# Fitting a nanobody to an acidic helix and a neighboring strand

A surface that mixes carboxylates with hydrophobic side chains poses a chemical problem. Covering the hydrophobic groups releases water favorably, but covering a carboxylate removes water that must be replaced by other partners. Our target, an endonuclease domain-containing protein from Sphingomonas, presents such a surface across its helices and an adjacent strand.

Target sequence: MRRAMTEPENRLWLALRGRRLNGVKFARQVVVGPYIVDFCARTPRLAIEVDGDTHTDQSRDDRRTSALARMGYRVIRFANSDIMTNIDGVLHDIGVALAATPHPTLSPPGRGLSDDRP

Starting nanobody (VHH): QVQLVESGGGLVQAGGSLRLSCAASGFTSDVGSLHWYRQAPGKEREWVAAISLNGPPTHYADSVKGRFTISRDNAKNTVYLQMNSLKPEDTAVYYCNVRLFGRSGVLESYWGQGTQVTVSA

A model of the two together, with the target as the first chain:
């Protein structure tokens, strides 16, 4: 079940939905292993998370990022304030991340599968 | 360690031009972007322009499109913001901000100290 989006999440979703950013398909609140990711592209494998700035989240964020990386996902995180005051800079960064194909050492094995799979 | 030094600010009359520089060093990642932000007194910091560190894409805030150009000198590891047709509302402290994908894929953000731009009527 998806939760209601916060205002920053809604602002970002409106910019990503419908392949609006570089023709890439994003989905919201995507199940990836044991995690639900705020926004996700499956080709390339990019997870986007919208976070507040708290110290209590840092070690959990590190473990989550490592687990997602083992599944071939690069993770980027944005603060709520960046999205609310600076959506264009956020979209630029997401575009850079999309163009930088997942680092080869982090890509899943099995080169035989096409990039058009989910 | 990442170091960012802005320069090129100053006082200029409306309609004039300035070129800001951001000298960047100490990168630990191959992939990222460099952004210019500005902050006028009593206002929130606002995004101005961005350039990819590893490619051609540039983007601009609507308020500066057609007047500002962001570019990179690969030989000097320096990013420039050419500001033409300056207006009093462009008065602000300008900051460069580098955003890098870290070893774990986490986006790391680094800020310079800022350079003052003052545009007189």
């Amino acid at each position: 079940m998806r939760r209601a989006m916060t205002e920053p999440e809604n602002r970002l979703w409106l910019a990503l939905r419908g392949r609006r950013l570089n023709g890439v398909k994003f989905a919201r609140q995507v199940v990836v292993g044991p995690y639900i990711v705020d926004f996700c592209a499956r080709t390339p494998r990019l997870a986007i998370e919208v976070d507040g700035d708290t110290h209590t989240d840092q070690s959990r964020d590190d473990r989550r990022t490592s687990a997602l990386a083992r599944m071939g996902y690069r993770v980027i995180r944005f603060a709520n304030s960046d999205i609310m005051t600076n959506i264009d800079g956020v979209l630029h960064d997401i575009g850079v991340a999309l163009a930088a194909t997942p680092h080869p050492t982090l890509s899943p094995p099995g080169r035989g599968l096409s990039d058009d799979r989910p | 360690q990442v170091q960012l030094v802005e320069s090129g600010g100053g006082l200029v009359q409306a309609g004039g031009s300035l070129r800001l520089s951001c000298a960047a060093s100490g990168f630990t990642s191959d992939v990222g972007s460099l952004h210019w932000y500005r902050q006028a007194p009593g206002k929130e910091r606002e995004w101005v322009a961005a350039i990819s560190l590893n490619g051609p894409p540039t983007h601009y805030a609507d308020s500066v499109k057609g007047r500002f150009t962001i570019s990179r000198d690969n030989a000097k590891n320096t990013v420039y913001l050419q500001m033409n047709s300056l207006k009093p509302e462009d008065t602000a402290v300008y900051y460069c901000n580098v955003r890098l994908f870290g070893r774990s894929g986490v986006l790391e953000s680094y800020w310079g100290q800022g350079t003052q731009v003052t545009v007189s009527a």

All structures and binding outcomes here are computer predictions, not measurements. Residues are numbered sequentially along each chain, not by an antibody scheme. Each mutant is made from, and compared with, the best design so far, called the working design.

## CDR3 and the acidic surface

We begin with S104T, at a CDR3 serine that only grazes target Thr65. Where this substitution is made, predicted affinity is essentially preserved. Threonine grazes the same residue, so its extra methyl group apparently finds little to do. The working design stays as it is.

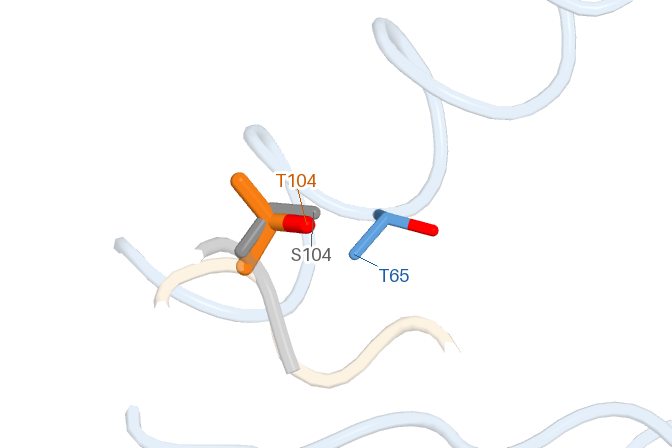
S104T beside target Thr65, with the old side chain gray, the new one orange and target residues blue. Each close-up shows one of several predicted models, with close polar atoms joined by dashes; some don't hold up in repeat predictions, and the text doesn't count them.

R99Y+V106L replaces binder Arg99, which forms a salt bridge with target Asp93, and Val106, which brushes target Val75 and Arg77. The bottom line is much poorer predicted binding. The mutant cannot be placed reliably on the target. The lost charge pair is a likely cause, although two residues change together.

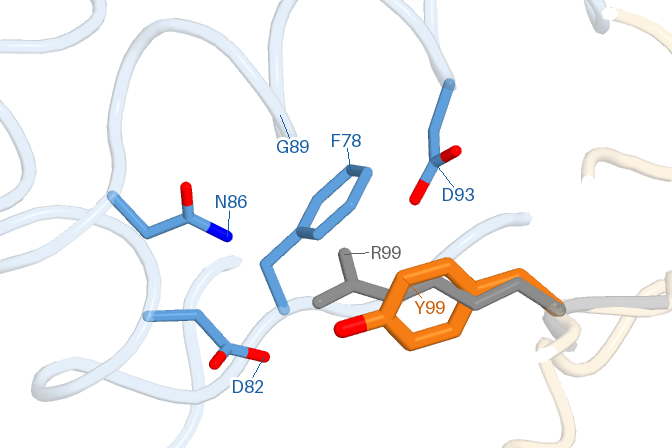
R99Y laid onto the earlier pose, near target Phe78, Asp82 and Asp93.

I51T+R99Q alters the same arginine along with CDR2 Ile51, which lies lightly against target His92. If this pair is introduced, the predicted verdict is severe impairment. Thr51 makes a backbone hydrogen bond to His92, but Gln99 scarcely reaches Asp93. A neutral amide seems a poor replacement for the cation.

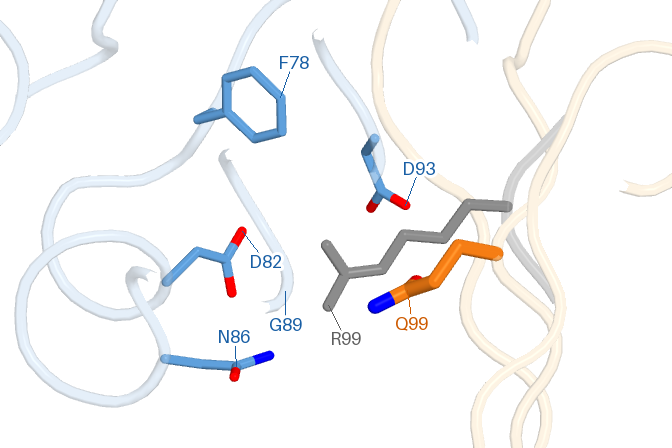
R99Q near target Asp82, Gly89 and Asp93.

R99F changes only the salt-bridging arginine. Computed binding by this mutant trails far behind that of the working design, and no dependable pose emerges. Changing Arg99 is therefore enough to do the damage, probably because Asp93 is left without its countercharge.

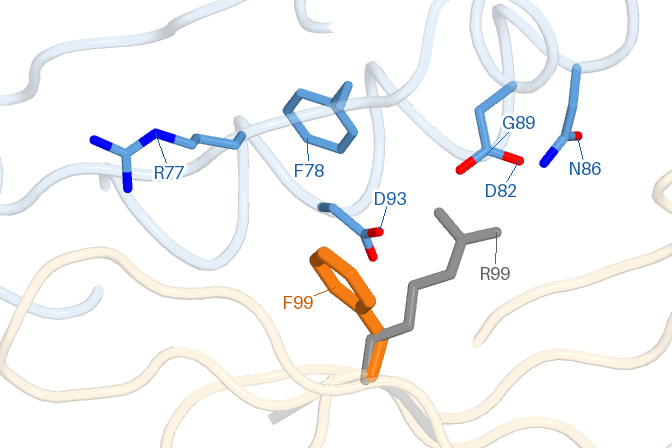
R99F laid onto the earlier pose, near target Phe78, Asp82 and Asp93.

## CDR1 and CDR2 along the helix

S33T adds a methyl group to a CDR1 serine that hydrogen-bonds to target Asp93. Compared with the working design, this binder shows a loss of predicted affinity. Thr33 keeps the bond and also packs against target His92, so the contacts do not explain the loss. Space may simply be tight here.

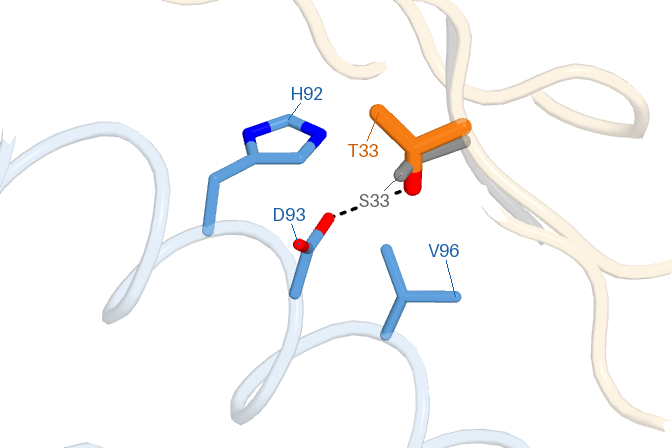
S33T beside target His92, Asp93 and Val96.

S52H enlarges a CDR2 serine that skims target His92 and Val96. Where it is made, modelled affinity slips. His52 packs against Val96, and binder His59 gains packing on His92. Added contact evidently need not help, and the cause of the decline is unclear.

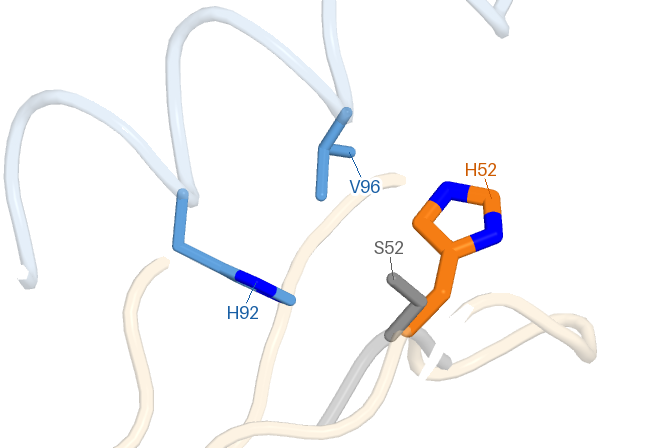
S52H beside target His92 and Val96.

G32T+S33D changes Gly32, in faint contact with target Val96, and Ser33, the hydrogen-bond partner of Asp93. The predicted result is much weaker binding. No arrangement of the complex is convincing. A carboxylate facing Asp93 would be expected to repel it, though Thr32 may contribute.

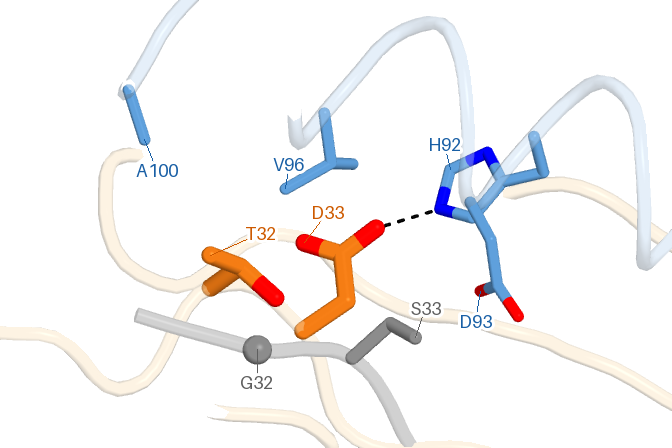
G32T+S33D near target His92, Asp93 and Val96.

A50I+H59Q replaces two partners of target His92: Ala50 packs on it and His59 hydrogen-bonds to it. If both are changed, the model predicts impaired binding. The new residues keep those roles, but binder Trp47 loses target Gly89, and binder Phe101 trades Val96 and Ala97 for Phe78. The bulkier isoleucine may be nudging the helix away.

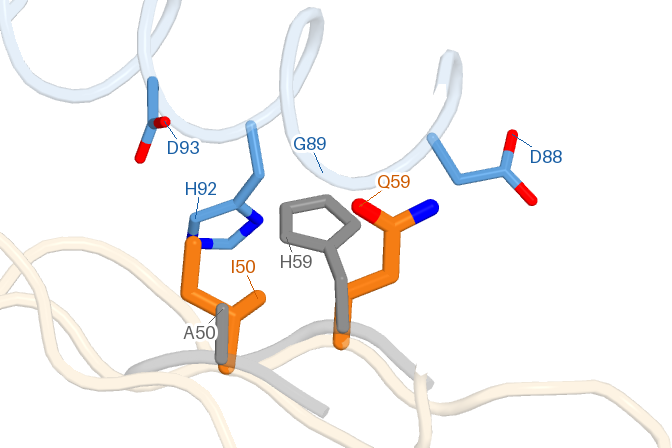
A50I+H59Q near target Asp88, Gly89 and His92.

## The hydrophobic patch between helix and strand

A50N+F101Y makes two residues more polar: Ala50, against target His92, and CDR3 Phe101, against target Ile76, Val96 and Ala97. Predicted binding falls far short of the working design's, and the pose becomes uncertain. Either substitution could bury a polar group without a partner.

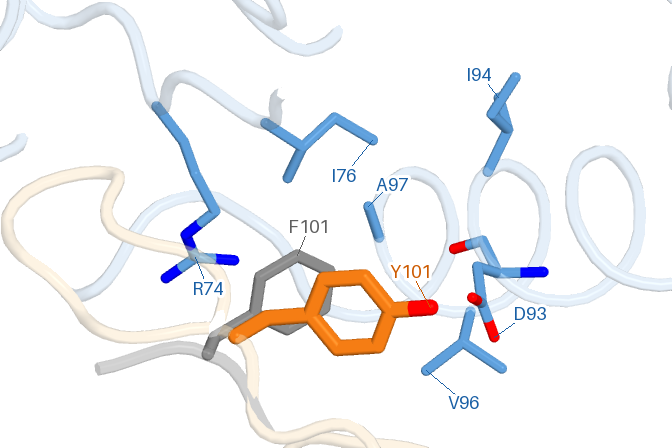
F101Y laid onto the earlier pose, near target Ile76, Val96 and Ala97.

S52F+L107Y puts rings in place of Ser52, which skims target His92 and Val96, and Leu107, which packs on target Phe78 and Asp93. Relative to the working design, this binder shows a large loss of computed affinity. It has no trustworthy pose. Crowding at either position is plausible.

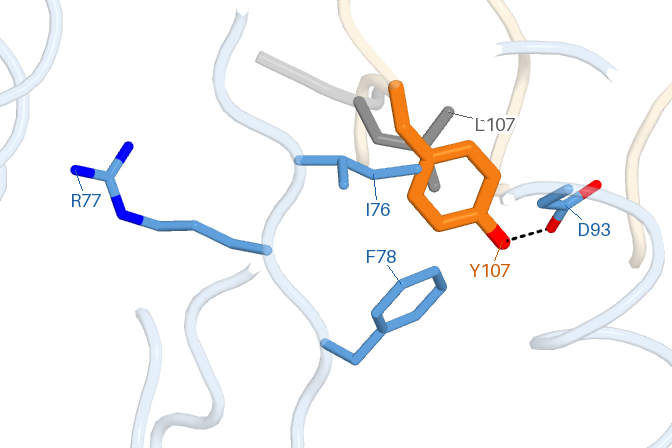
L107Y near target Ile76, Phe78 and Asp93.

G32I+I51S changes two marginal contacts, Gly32 with target Val96 and Ile51 with target His92. With these substitutions, predicted affinity drops. Ile32 only brushes Asp93 and Val96, while the Ser51 backbone hydrogen-bonds to His92. The binder shifts, and Ser52 takes up packing on Val96 as Phe101 loses it, perhaps a poor exchange.

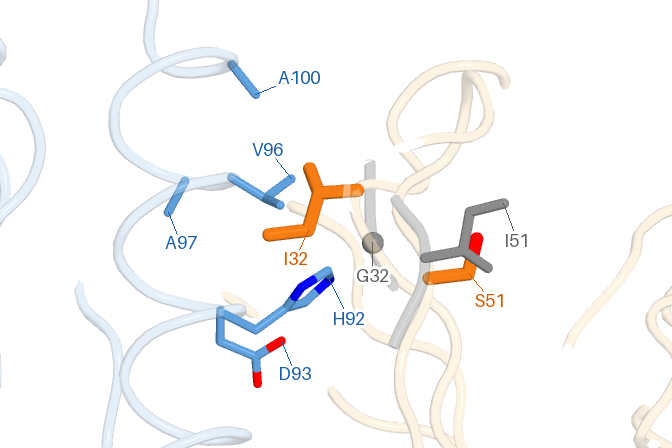
G32I+I51S near target His92, Asp93 and Val96.

P57Y+L107V replaces CDR2 Pro57, which hardly touches target His92, and Leu107, which rests on target Phe78 and Asp93. The bottom line is improved predicted binding, and this mutant becomes the working design. Tyr57 covers target Gly95 and Val96, Val107 packs on Ile76 and Phe78, and binder His59 gains packing on His92. The ring extends coverage of the helix, and valine swaps an acidic neighbor for a hydrophobic one. Either could account for the gain.

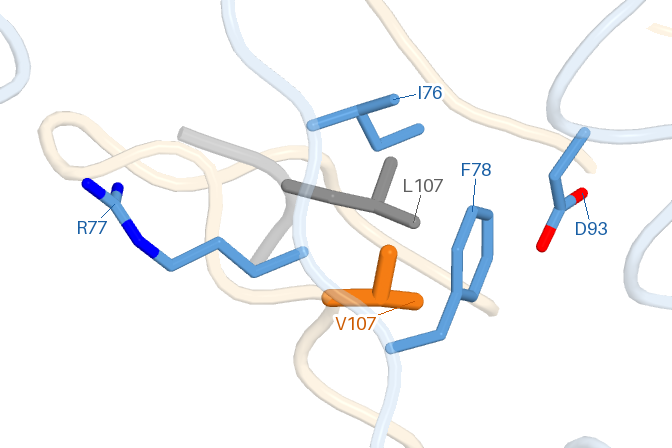
L107V near target Ile76, Phe78 and Asp93.

## Around target His92 and Asp93

S33R puts a cation in place of the serine that hydrogen-bonds to target Asp93. If it is introduced, the predicted verdict is severe impairment. The model finds no settled pose despite the complementary charge. Together with the threonine result, this suggests that position 33 has room only for a small side chain.

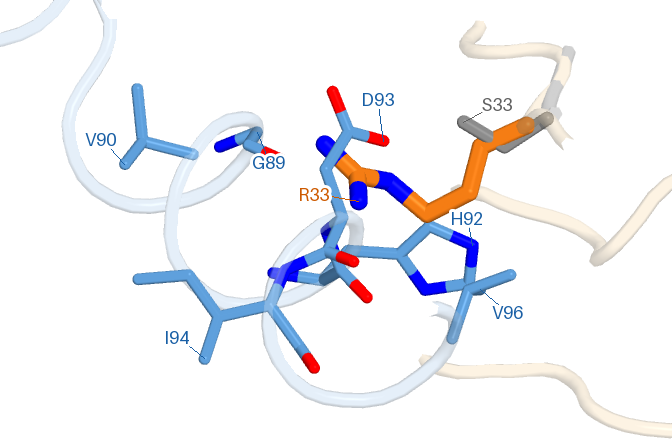
S33R laid onto the earlier pose, near target His92, Asp93 and Val96.

H59P removes a histidine that now packs on and hydrogen-bonds to both target His92 and Asp116. Computed binding by this mutant surpasses that of the working design, so it is carried forward. Pro59 retains only packing on His92. Binder Trp47 gains contact with His92 as Ala50 loses it, Tyr37 hydrogen-bonds to the backbone of target Gly89, and Arg99 packs on Gly89. The compact ring may let the helix sit closer to the framework, outweighing the lost hydrogen bonds.

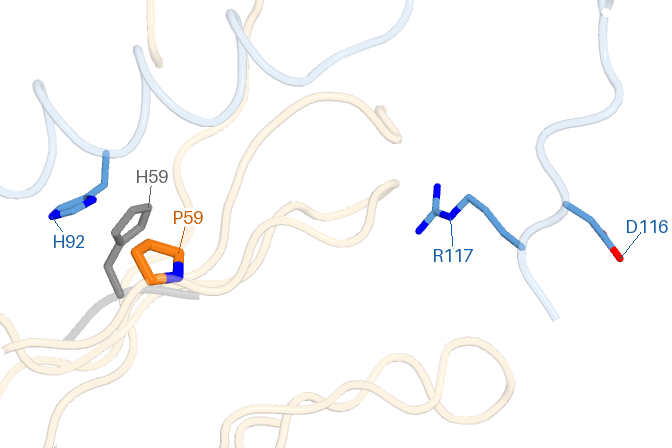
H59P near target His92, Asp116 and Arg117.

## CDR3 along the strand

G32T+V107S changes Gly32, lightly touching target Val96, and Val107, which packs on target Ile76 and Phe78 and makes a backbone-to-backbone hydrogen bond with Arg77. Compared with the working design, the mutant shows lower predicted affinity. Thr32 merely grazes Arg74 and Val96. Ser107 keeps the backbone bond and adds another to the Arg77 backbone, but gives up the hydrophobic packing. Other contacts rearrange, with binder His35, Tyr37 and Arg99 all losing target Gly89. The lost packing is a likely cost, though it is not tested alone.

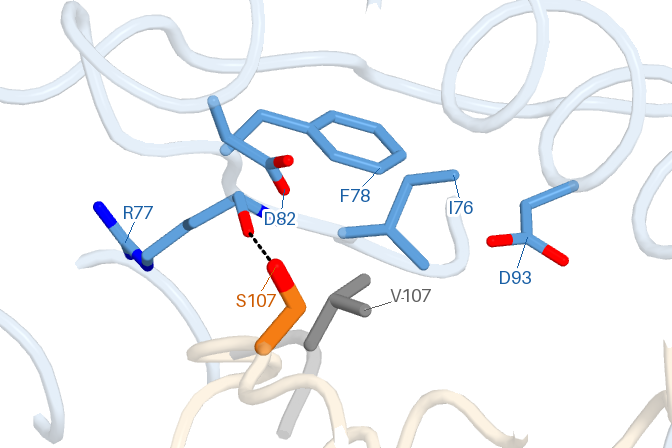
V107S near target Ile76, Arg77 and Phe78.

G102L+V106P replaces Gly102, which has no persistent target contact, and Val106, which now packs on target Arg77. Where these substitutions are made, predicted affinity climbs, giving a new working design. Leu102 only brushes Arg77, while Pro106 lies on Phe78 and Ala79. The pose shifts, and binder Arg103 leaves target Gln58 to hydrogen-bond to Ser66 and, through its backbone, to Thr65 and Arg77. Binder Ser104 loses packing on Thr65 and a hydrogen bond to Asp62. Both substitutions restrict backbone freedom, so together they may hold the loop in a shape that suits the strand.

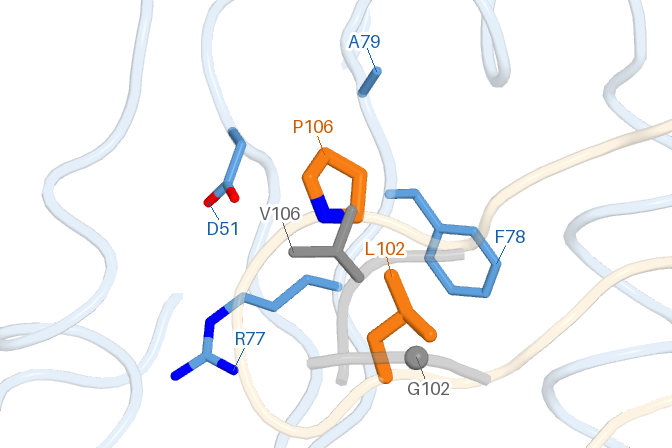
G102L+V106P near target Arg77, Phe78 and Ala79.

S33K+F101I alters Ser33, still bonded to target Asp93, and Phe101, now packed on target Ile76, Asp93 and Val96. The predicted result is far poorer binding. The mutant cannot be positioned with any confidence. Lysine may crowd position 33 as arginine appears to, and isoleucine may fail to fill the space left by the ring.

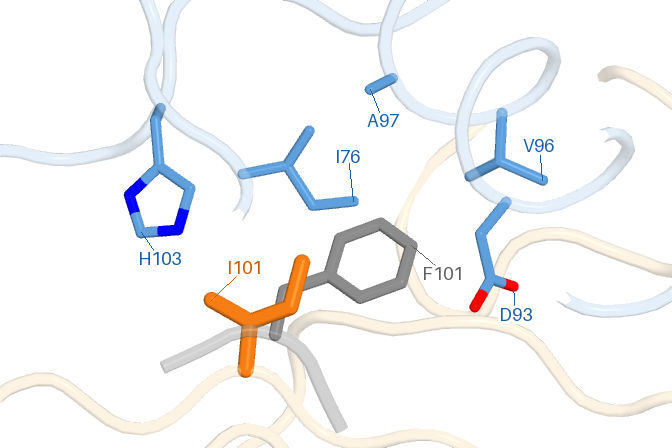
F101I laid onto the earlier pose, near target Ile76, Asp93 and Val96.

R103P+V107L changes Val107, on target Ile76 and Phe78, and Arg103, whose side chain forms a salt bridge with target Asp62 and hydrogen-bonds to Ser66. If this pair is introduced, the model predicts impaired binding. The backbone hydrogen bonds at both positions survive, but Pro103 loses the arginine's side-chain interactions and Leu107 no longer packs on Ile76. Either loss could explain the decline.

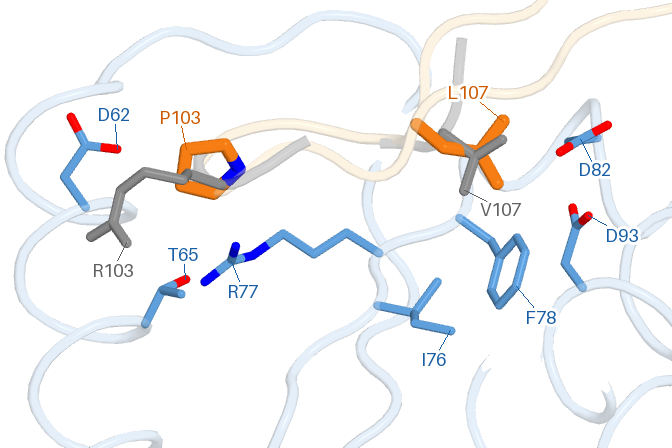
R103P+V107L near target Asp62, Thr65, Ile76 and Phe78.

## The whole interface

The best design overall carries P57Y+H59P+G102L+V106P+L107V. Its interface is modelled with confidence, and it is predicted to bind far better than the starting nanobody.

Final sequence: QVQLVESGGGLVQAGGSLRLSCAASGFTSDVGSLHWYRQAPGKEREWVAAISLNGPYTPYADSVKGRFTISRDNAKNTVYLQMNSLKPEDTAVYYCNVRLFLRSGPVESYWGQGTQVTVSA

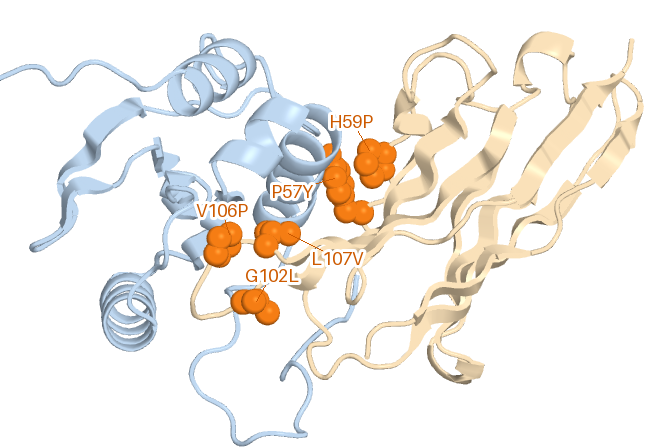
The final complex, with the target pale blue, the binder pale orange and side chains that differ from the start shown as orange spheres.

The predictions favor a binder that surrounds target Asp93 with well-fitted partners: a small hydroxyl from Ser33, a hydrogen bond from His35 and a positive charge from Arg99, which also pairs with Asp82 in the final design. Binder Arg103 similarly answers target Asp62. Framework Tyr37 and Trp47 meet the helix around target Asn86 to His92, although they and His35 are never varied.

Around these polar contacts, the predictions favor hydrophobic shapes matched to the space: phenylalanine at binder position 101 over target Ile76 and Val96, and compact proline at 59 against His92. They also favor tyrosine at 57 over Gly95 and Val96, valine at 107 on Ile76 and Phe78, and a CDR3 with Leu102 and Pro106 that runs along the strand, though these arrive in pairs and cannot be credited separately.

The predictions argue most clearly against removing the charge at position 99 or enlarging Ser33, even with a cation. Added bulk at 52 also fares poorly, as do the paired mutants that enlarge Gly32 or Ala50, replace Phe101 or put a polar side chain at 107.